Substitutions in a minibinder against DOPA 4,5-dioxygenase

The starting design is a 67-residue minibinder that lays its second helix across DOPA 4,5-dioxygenase from Podila minutissima, at a site made mostly of loops. All structures and effects on binding described here are computed, not measured.

Target sequence: MSSTSTTTTPTTTTQVADIAAPTASLSLTSEPATDSLKSTIAAEVKEYHFHLYFFQNNARSRESAVAIRNKLTELIDQSYVTIVPQDVPGGVHADPIGPHVIGSFEVWCPIESFARTFSWFTLNRGKHSVLVHPLTKEQLLDHSTRAVWMGQSLPLDVEIFKQDVLDHYPLEHPEYELGYSAKDAIVA

Starting design: MFTKRIERLLEEHDEEVYFLMFRVMREGAQGFNPMNVDESDPEEMKKFEEFLKLLDKELDKVFPNVK

Structure prediction before any mutation:
Amino acid sequence: MSSTSTTTTPTTTTQVADIAAPTASLSLTSEPATDSLKSTIAAEVKEYHFHLYFFQNNARSRESAVAIRNKLTELIDQSYVTIVPQDVPGGVHADPIGPHVIGSFEVWCPIESFARTFSWFTLNRGKHSVLVHPLTKEQLLDHSTRAVWMGQSLPLDVEIFKQDVLDHYPLEHPEYELGYSAKDAIVA
Amino acid sequence: MFTKRIERLLEEHDEEVYFLMFRVMREGAQGFNPMNVDESDPEEMKKFEEFLKLLDKELDKVFPNVK
């Protein structure tokens, strides 16, 4: 008995198609799967959070996190990227908040800004762990199976997420007309 | 609420202590945060005391000369 994992052919909706002699997977129709594509686009992640963590009992760790936030703010002010660090007293959450078990700061990032923001954090986070998670209607999954970590991951207190599916996307900054609020966005 | 031992170690070895705390958290029940315990909830206090016991065992391995 052998265990083989090699069946990888993409499933194609088969309809009437132009003639293709040898049997390759044929589309029997030239019609694209337009409704399936629209559904895929409507379900896309269009906004993210980045969370940078620091050890709150370590003054150097906190000062480093604040310095990183300040550098990012200077770049935002110069229109390097359109993202929004959460406005909190002192610039950072000095204590645990929500699912975050140590000190942190949060940045809202629309999909239009994601590549530049992600790249910047990879180069500039220093020793700080960074959580990147989508903003969907499923907050538990966003903070668990969909979470992406730069550096050492941390456990998150995800039991605070009581609702399986939110009624609405969390539109945090619709004034920028980016992400879920972009003109002509296809949103589920 | 942390023990005197843990608080001393956080002052000098915070990074190592935090990562040991994270290890204990991952091996225990998810959804419990020992850095934000509701002292009025007996179930959370029970989990916290179990967390402290497990953390002391890890601290004994890493800092055997600090009690």

At one end of that helix, the binder's Asp14, Glu15, Tyr18 and Phe19 gather around the target loop running from Phe55 to Asn58. Further along, Phe22, Met25 and Arg26 cover a largely hydrophobic patch formed by target Val101, Ile102, Leu154 and Pro155. Asn33, in the binder loop that follows, rests on target Val101. Each variant is made from the running best, and substitutions are always in the binder.

1. The first variant has arginine in place of Asn36, a loop residue that grazes target Pro96, and glutamine in place of Asp56, which has no stable contact from helix 3. Predicted binding rises, and both are kept. Arg36 packs against Pro96, while Gln56 stays uninvolved. Arginine's longer reach is the likelier cause, though the two were not tested separately.

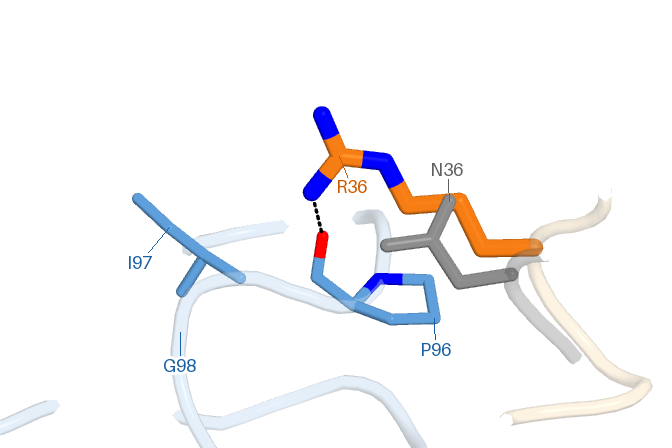
Arginine (orange) in place of Asn36 (gray), with target Pro96, Ile97 and Gly98 in blue. Only one of the repeated predictions is pictured each time, with dashes for its possible hydrogen bonds; the text counts only contacts that most of the models share.

2. Next come alanine in place of Asp14, which packs and hydrogen-bonds with target Asn58, and phenylalanine in place of Met35, a loop residue on target Ile102. Predicted affinity is higher, and both carry forward. Ala14 sits against target Phe55 and Asn58, and Phe35 keeps the Ile102 contact. Binder Leu10 now meets target Asn57, and the backbone of Leu10 and Glu11 hydrogen-bonds to Asn58. A small side chain may let the target loop settle closer, although the new ring could also contribute.

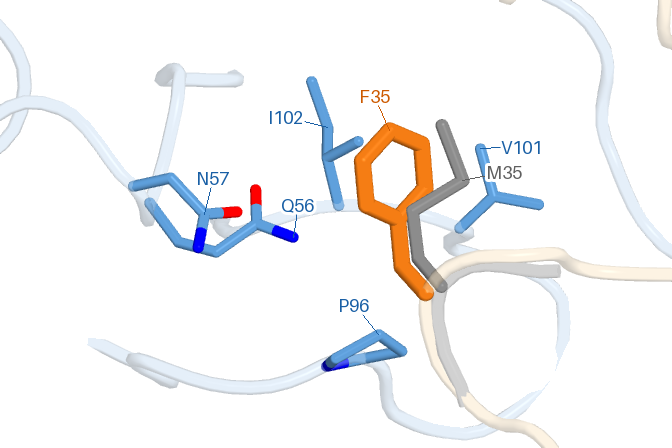
Phenylalanine in place of Met35, with target Gln56, Pro96, Val101 and Ile102.

3. This variant puts asparagine in place of Gln30, a loop residue against target Glu159, and lysine in place of Phe35, on target Ile102. The pair shifts predicted binding very unfavorably and is dropped. No reliable bound arrangement emerges, so there are no new contacts to read. A charge beside hydrophobic Ile102 is a plausible cause.

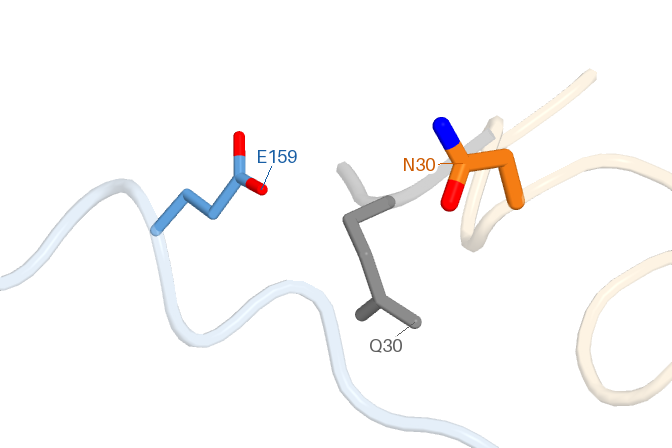
Asparagine in place of Gln30, overlaid on the earlier design's pose, with target Glu159.

4. Phenylalanine goes in place of Leu10, which touches target Asn57 and Asn58 from helix 1, and valine in place of Tyr18, which lies against target Phe55 and Ile102 and hydrogen-bonds to Gln56 and Asn57. The modeled complex is strongly destabilized, and neither is kept. The binder's position becomes uncertain. Valine supplies neither tyrosine's broad ring nor its hydroxyl, which makes it the main suspect, but a bulky ring at position 10 may also fit poorly.

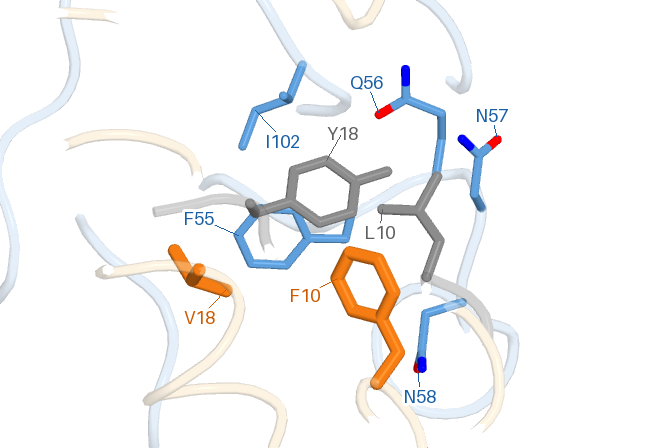
Valine in place of Tyr18 and phenylalanine in place of Leu10, with target Phe55 to Asn58 and Ile102.

5. Here glutamine stands in place of Met25, which spans target Val101 and Pro155, and methionine in place of Arg36, on target Pro96. Binding is expected to be much poorer, so the running best stays. The binder cannot be placed with confidence. An amide may suit that nonpolar patch badly, and losing arginine's charge may add to the cost.

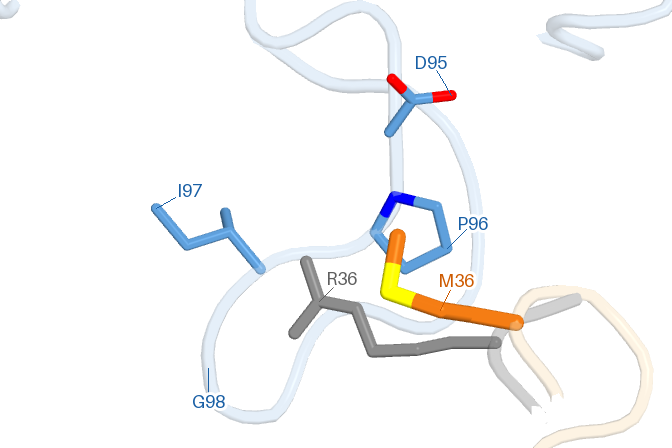
Methionine in place of Arg36, with target Asp95 to Gly98.

6. Now take alanine in place of Phe22, which covers target Ile102, Leu154 and Pro155, and histidine in place of Arg26, which lies along the last two and hydrogen-bonds to target Ser153. Predicted binding drops sharply, and both are discarded. No convincing complex forms, probably because shortening side chains on neighboring helical turns strips away much of the packing on this patch.

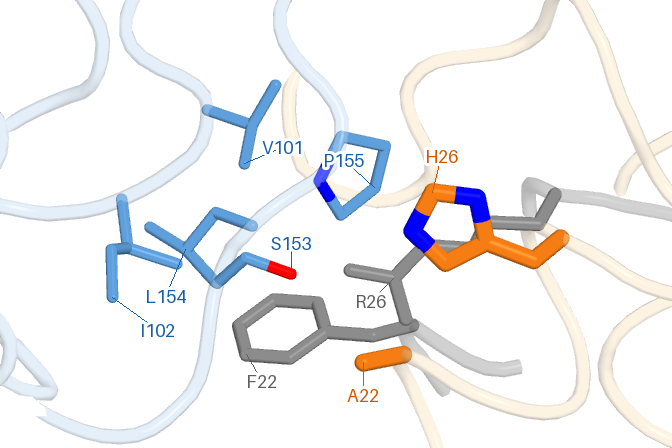
Histidine in place of Arg26 and alanine in place of Phe22, with target Ile102 and Ser153 to Pro155.

7. The substitutions are serine in place of Leu10, against target Asn57, and asparagine in place of Arg26, along target Ser153 to Pro155. Computed affinity is lower, and the running best is unchanged. Ser10 retains the backbone hydrogen bond to target Asn58 but loses the Asn57 packing. Asn26 only brushes Pro155 and makes no bond to Ser153. Both side chains seem too short for their jobs.

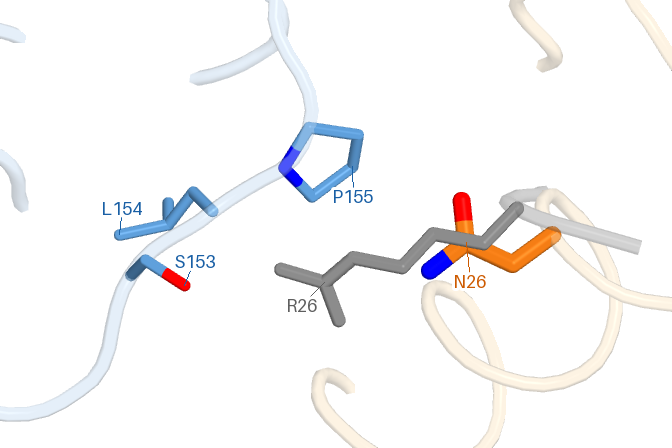
Asparagine in place of Arg26, with target Ser153, Leu154 and Pro155.

8. Leucine goes in place of both Met25, on target Val101 and Pro155, and Phe35, on target Ile102. This moves predicted binding far in the unfavorable direction, and neither is adopted. There is no dependable pose to inspect. Since both positions stay hydrophobic, the result suggests that shape and reach matter at one or both.

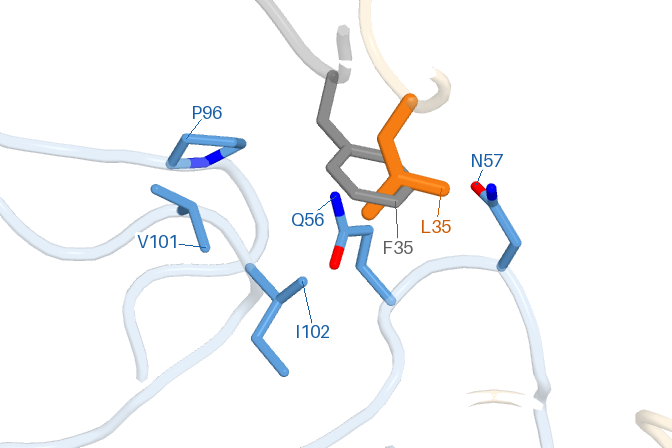
Leucine in place of Phe35, with target Gln56, Pro96, Val101 and Ile102.

9. Leucine in place of Met25, the contact for target Val101 and Pro155, is now paired with glutamate in place of Gln30, beside target Glu159. The modeled complex is destabilized, and the pair is set aside. Neither new residue holds a contact, and binder Arg26 loses target Pro155 and its bond to the Ser153 backbone. New packing of Phe19 on target Leu154 and Phe35 on target Gln56 does not compensate. Leucine may lack methionine's reach, and Glu30 may be repelled by Glu159.

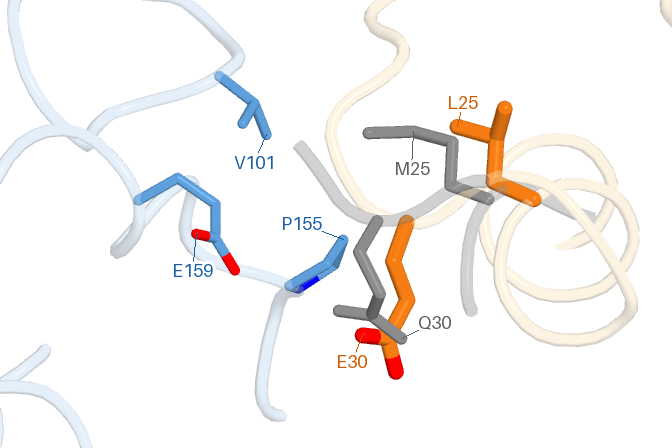
Leucine in place of Met25 and glutamate in place of Gln30, with target Val101, Pro155 and Glu159.

10. In the binder loop, valine goes in place of Phe35, on target Ile102, and glutamine in place of Arg36, on target Pro96. Binding is predicted to be far poorer, so Phe35 and Arg36 remain. The docking is too uncertain to interpret, but two shorter side chains could leave this loop without a hold on the target.

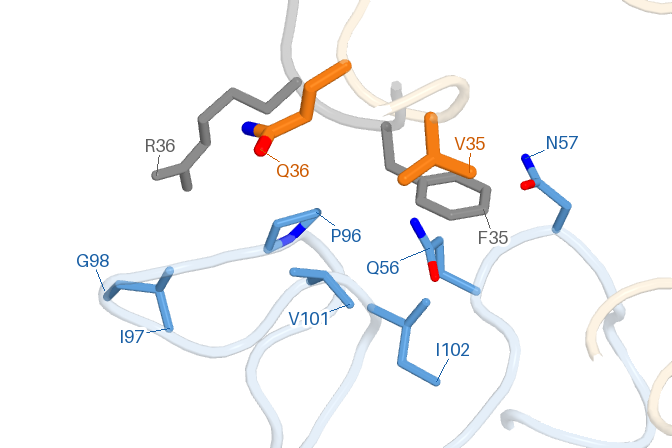
Glutamine in place of Arg36 and valine in place of Phe35, with target Gln56, Pro96, Gly98 and Ile102.

11. This variant has histidine in place of Phe19, which touches target Phe55 and Gln152, and isoleucine in place of Phe22, on target Ile102, Leu154 and Pro155. Modeled binding falls steeply, and neither is retained. His19 keeps Gln152 but loses Phe55, while Ile22 keeps Leu154 and Pro155 but loses Ile102. Either gap in the hydrophobic packing could be responsible.

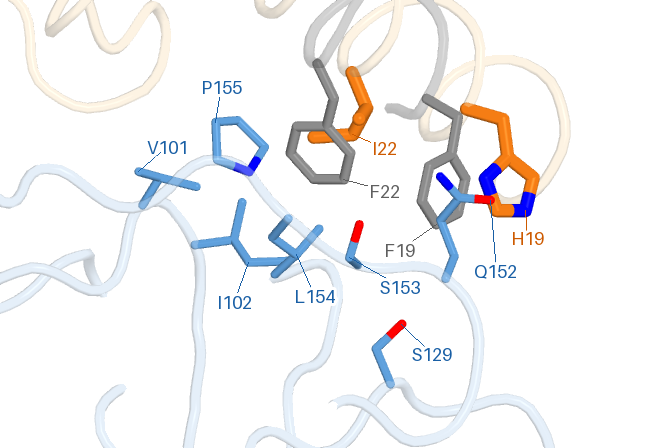
Isoleucine in place of Phe22 and histidine in place of Phe19, with target Ile102 and Gln152 to Pro155.

12. With the same contacts at stake, isoleucine in place of Phe22 is combined with tyrosine in place of Phe19. Predicted affinity is much lower, and the running best stands. Tyr19 preserves the packing on target Phe55 and Gln152, yet Ile22 again misses target Ile102. That points to position 22, where a ring apparently bridges Ile102 and the Leu154 loop as isoleucine cannot.

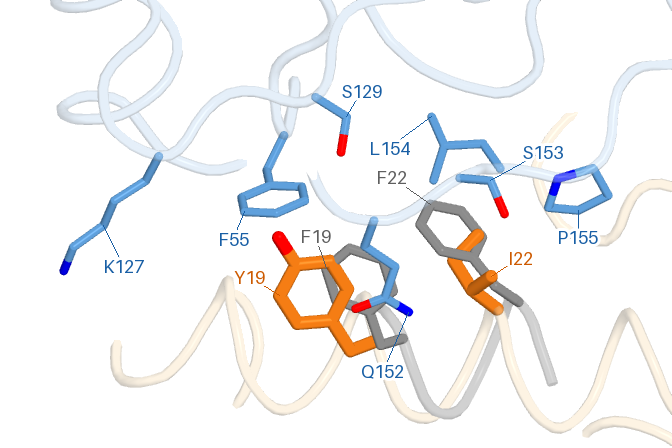
Isoleucine in place of Phe22 and tyrosine in place of Phe19, with target Phe55 and Gln152 to Pro155.

13. In helix 1, methionine goes in place of Leu10, against target Asn57, and aspartate in place of Glu11. Both old residues make backbone hydrogen bonds to target Asn58. The pair shifts predicted binding favorably and joins the running best. Met10 and Asp11 make the same contacts as their predecessors, so the contacts do not explain the gain.

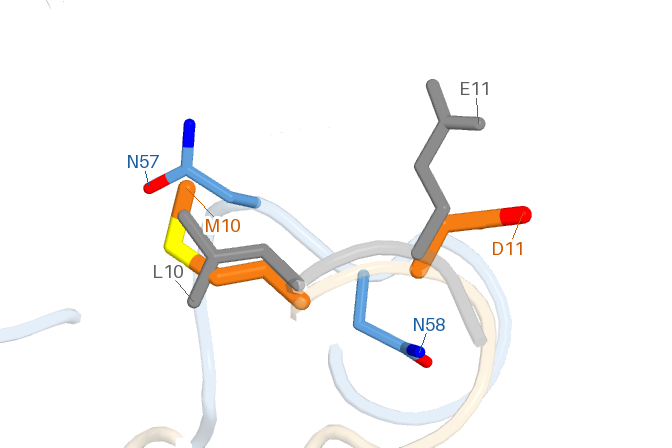
Methionine in place of Leu10 and aspartate in place of Glu11, with target Asn57 and Asn58.

14. Next are glutamine in place of Phe19, on target Phe55 and Gln152, and proline in place of Gln30, which by now only skims target Glu159. The modeled complex is about as stable as before, and neither is carried forward. Gln19 just reaches Gln152, and Pro30 has no lasting contact. The ring at 19 therefore looks dispensable, which supports blaming Ile22 in variants 11 and 12.

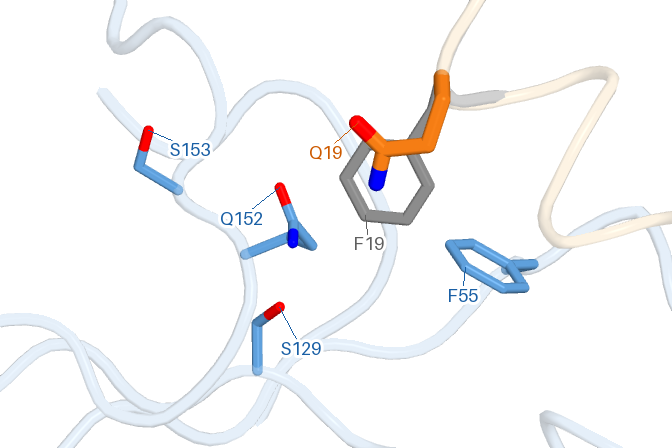
Glutamine in place of Phe19, with target Phe55, Ser129, Gln152 and Ser153.

15. Alanine in place of Met21, a helix 2 residue with no regular target partner, accompanies proline in place of Gln30, at the edge of target Glu159. Binding is expected to be comparable, and the running best stays. Neither new residue engages the target, so there is probably little to gain or lose.

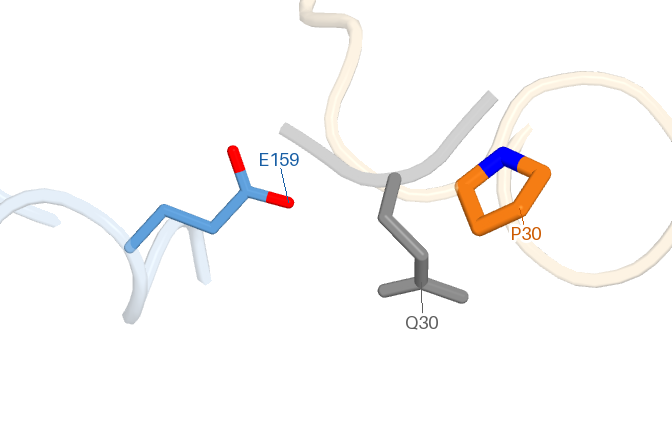
Proline in place of Gln30, with target Glu159.

16. Lysine goes in place of Glu7 in helix 1, along with alanine in place of Met21. Neither old residue has a persistent target contact. Predicted binding holds roughly steady, and the pair is not taken up. The new residues also stay off the interface, presumably why even a charge reversal matters so little.

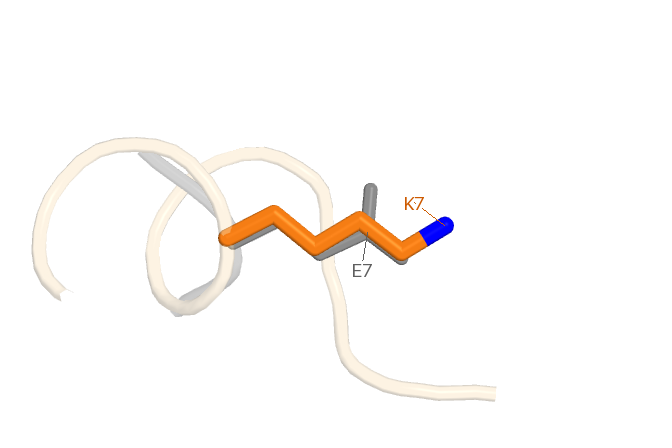
Lysine in place of Glu7, with no target residue near enough to draw.

17. In the loop, methionine goes in place of Ala29, which has no stable contact, and proline in place of Gln30, which lightly touches target Glu159. Computed affinity is higher, and both are kept. Neither holds onto the target itself, but binder Arg26 gains a hydrogen bond to the backbone of target Leu154, and Phe35 adds packing on target Gln56 and Pro96. The pair may reshape the loop to seat these residues better. Pro30 came with no gain in variants 14 and 15, so Met29 or the combination probably matters.

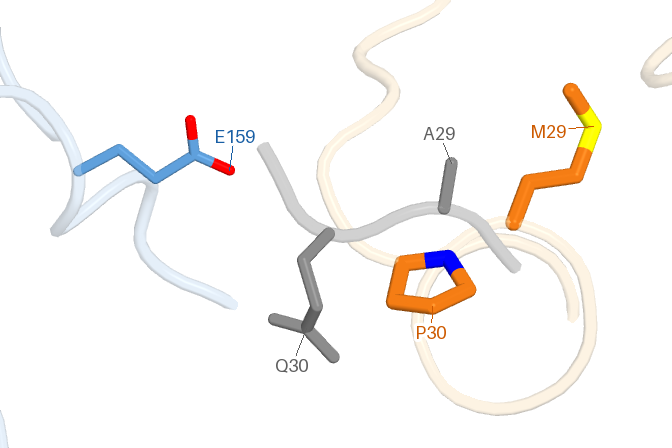
Proline in place of Gln30 and methionine in place of Ala29, with target Glu159.

18. This variant has histidine in place of Phe22, on target Ile102, Leu154 and Pro155, and tyrosine in place of Asn33, which rests on target Val101 and hydrogen-bonds to its backbone. Predicted binding takes a large unfavorable shift, and both are dropped. No trustworthy pose remains. Histidine may be too polar for the patch, and tyrosine too large to reproduce asparagine's close hydrogen bond.

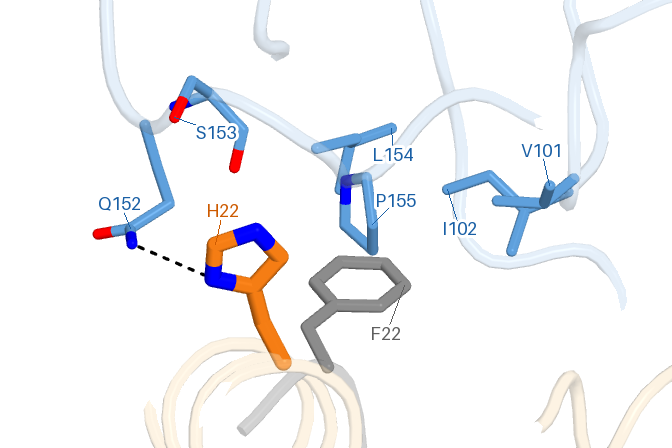
Histidine in place of Phe22, with target Val101, Ile102, Leu154 and Pro155.

The best design overall is variant 17, whose predicted binding is far better than that of the start. It carries Met10, Asp11, Ala14, Met29, Pro30, Phe35, Arg36 and Gln56.

Final design: MFTKRIERLMDEHAEEVYFLMFRVMREGMPGFNPFRVDESDPEEMKKFEEFLKLLQKELDKVFPNVK

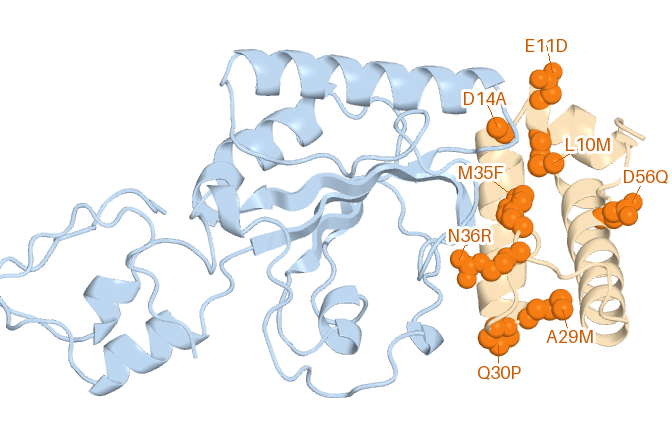
The whole final complex, with the target pale blue, the binder pale orange and side chains that differ from the start as orange spheres.

At the target's Phe55 to Asn58 loop, the predictions favor close packing backed by hydrogen bonds. Binder Tyr18 offers both, lying on target Phe55, Gln56 and Ile102 while bonding to Gln56 and Asn57. Nearby, the favored arrangement has a small residue at 14, a long nonpolar one at 10, and the backbone of 10 and 11 bonded to target Asn58.

Over target Val101, Ile102, Leu154 and Pro155, they favor a nonpolar ring at binder position 22, flexible methionine at 25, and arginine at 26, long enough to pack while bonding to target Ser153. The binder loop completes the interface. Asn33 bonds to the backbone of target Val101, and Phe35 fits among target Gln56, Pro96 and Ile102. In the final design, Arg36 lies on target Pro96, bonds to the backbone of Gly98 and His100, and forms a salt bridge with Asp157.

The predictions argue against shrinking binder positions 18, 22, 26 or 36, putting polar groups at 22, 25 or 35, or assuming that a branched aliphatic residue can replace methionine or phenylalanine at those three sites. These cautions are inferred from paired substitutions. Positions 7, 19 and 21 appear more tolerant, and 29 and 30 suggest that residues without target contacts of their own can still improve predicted binding.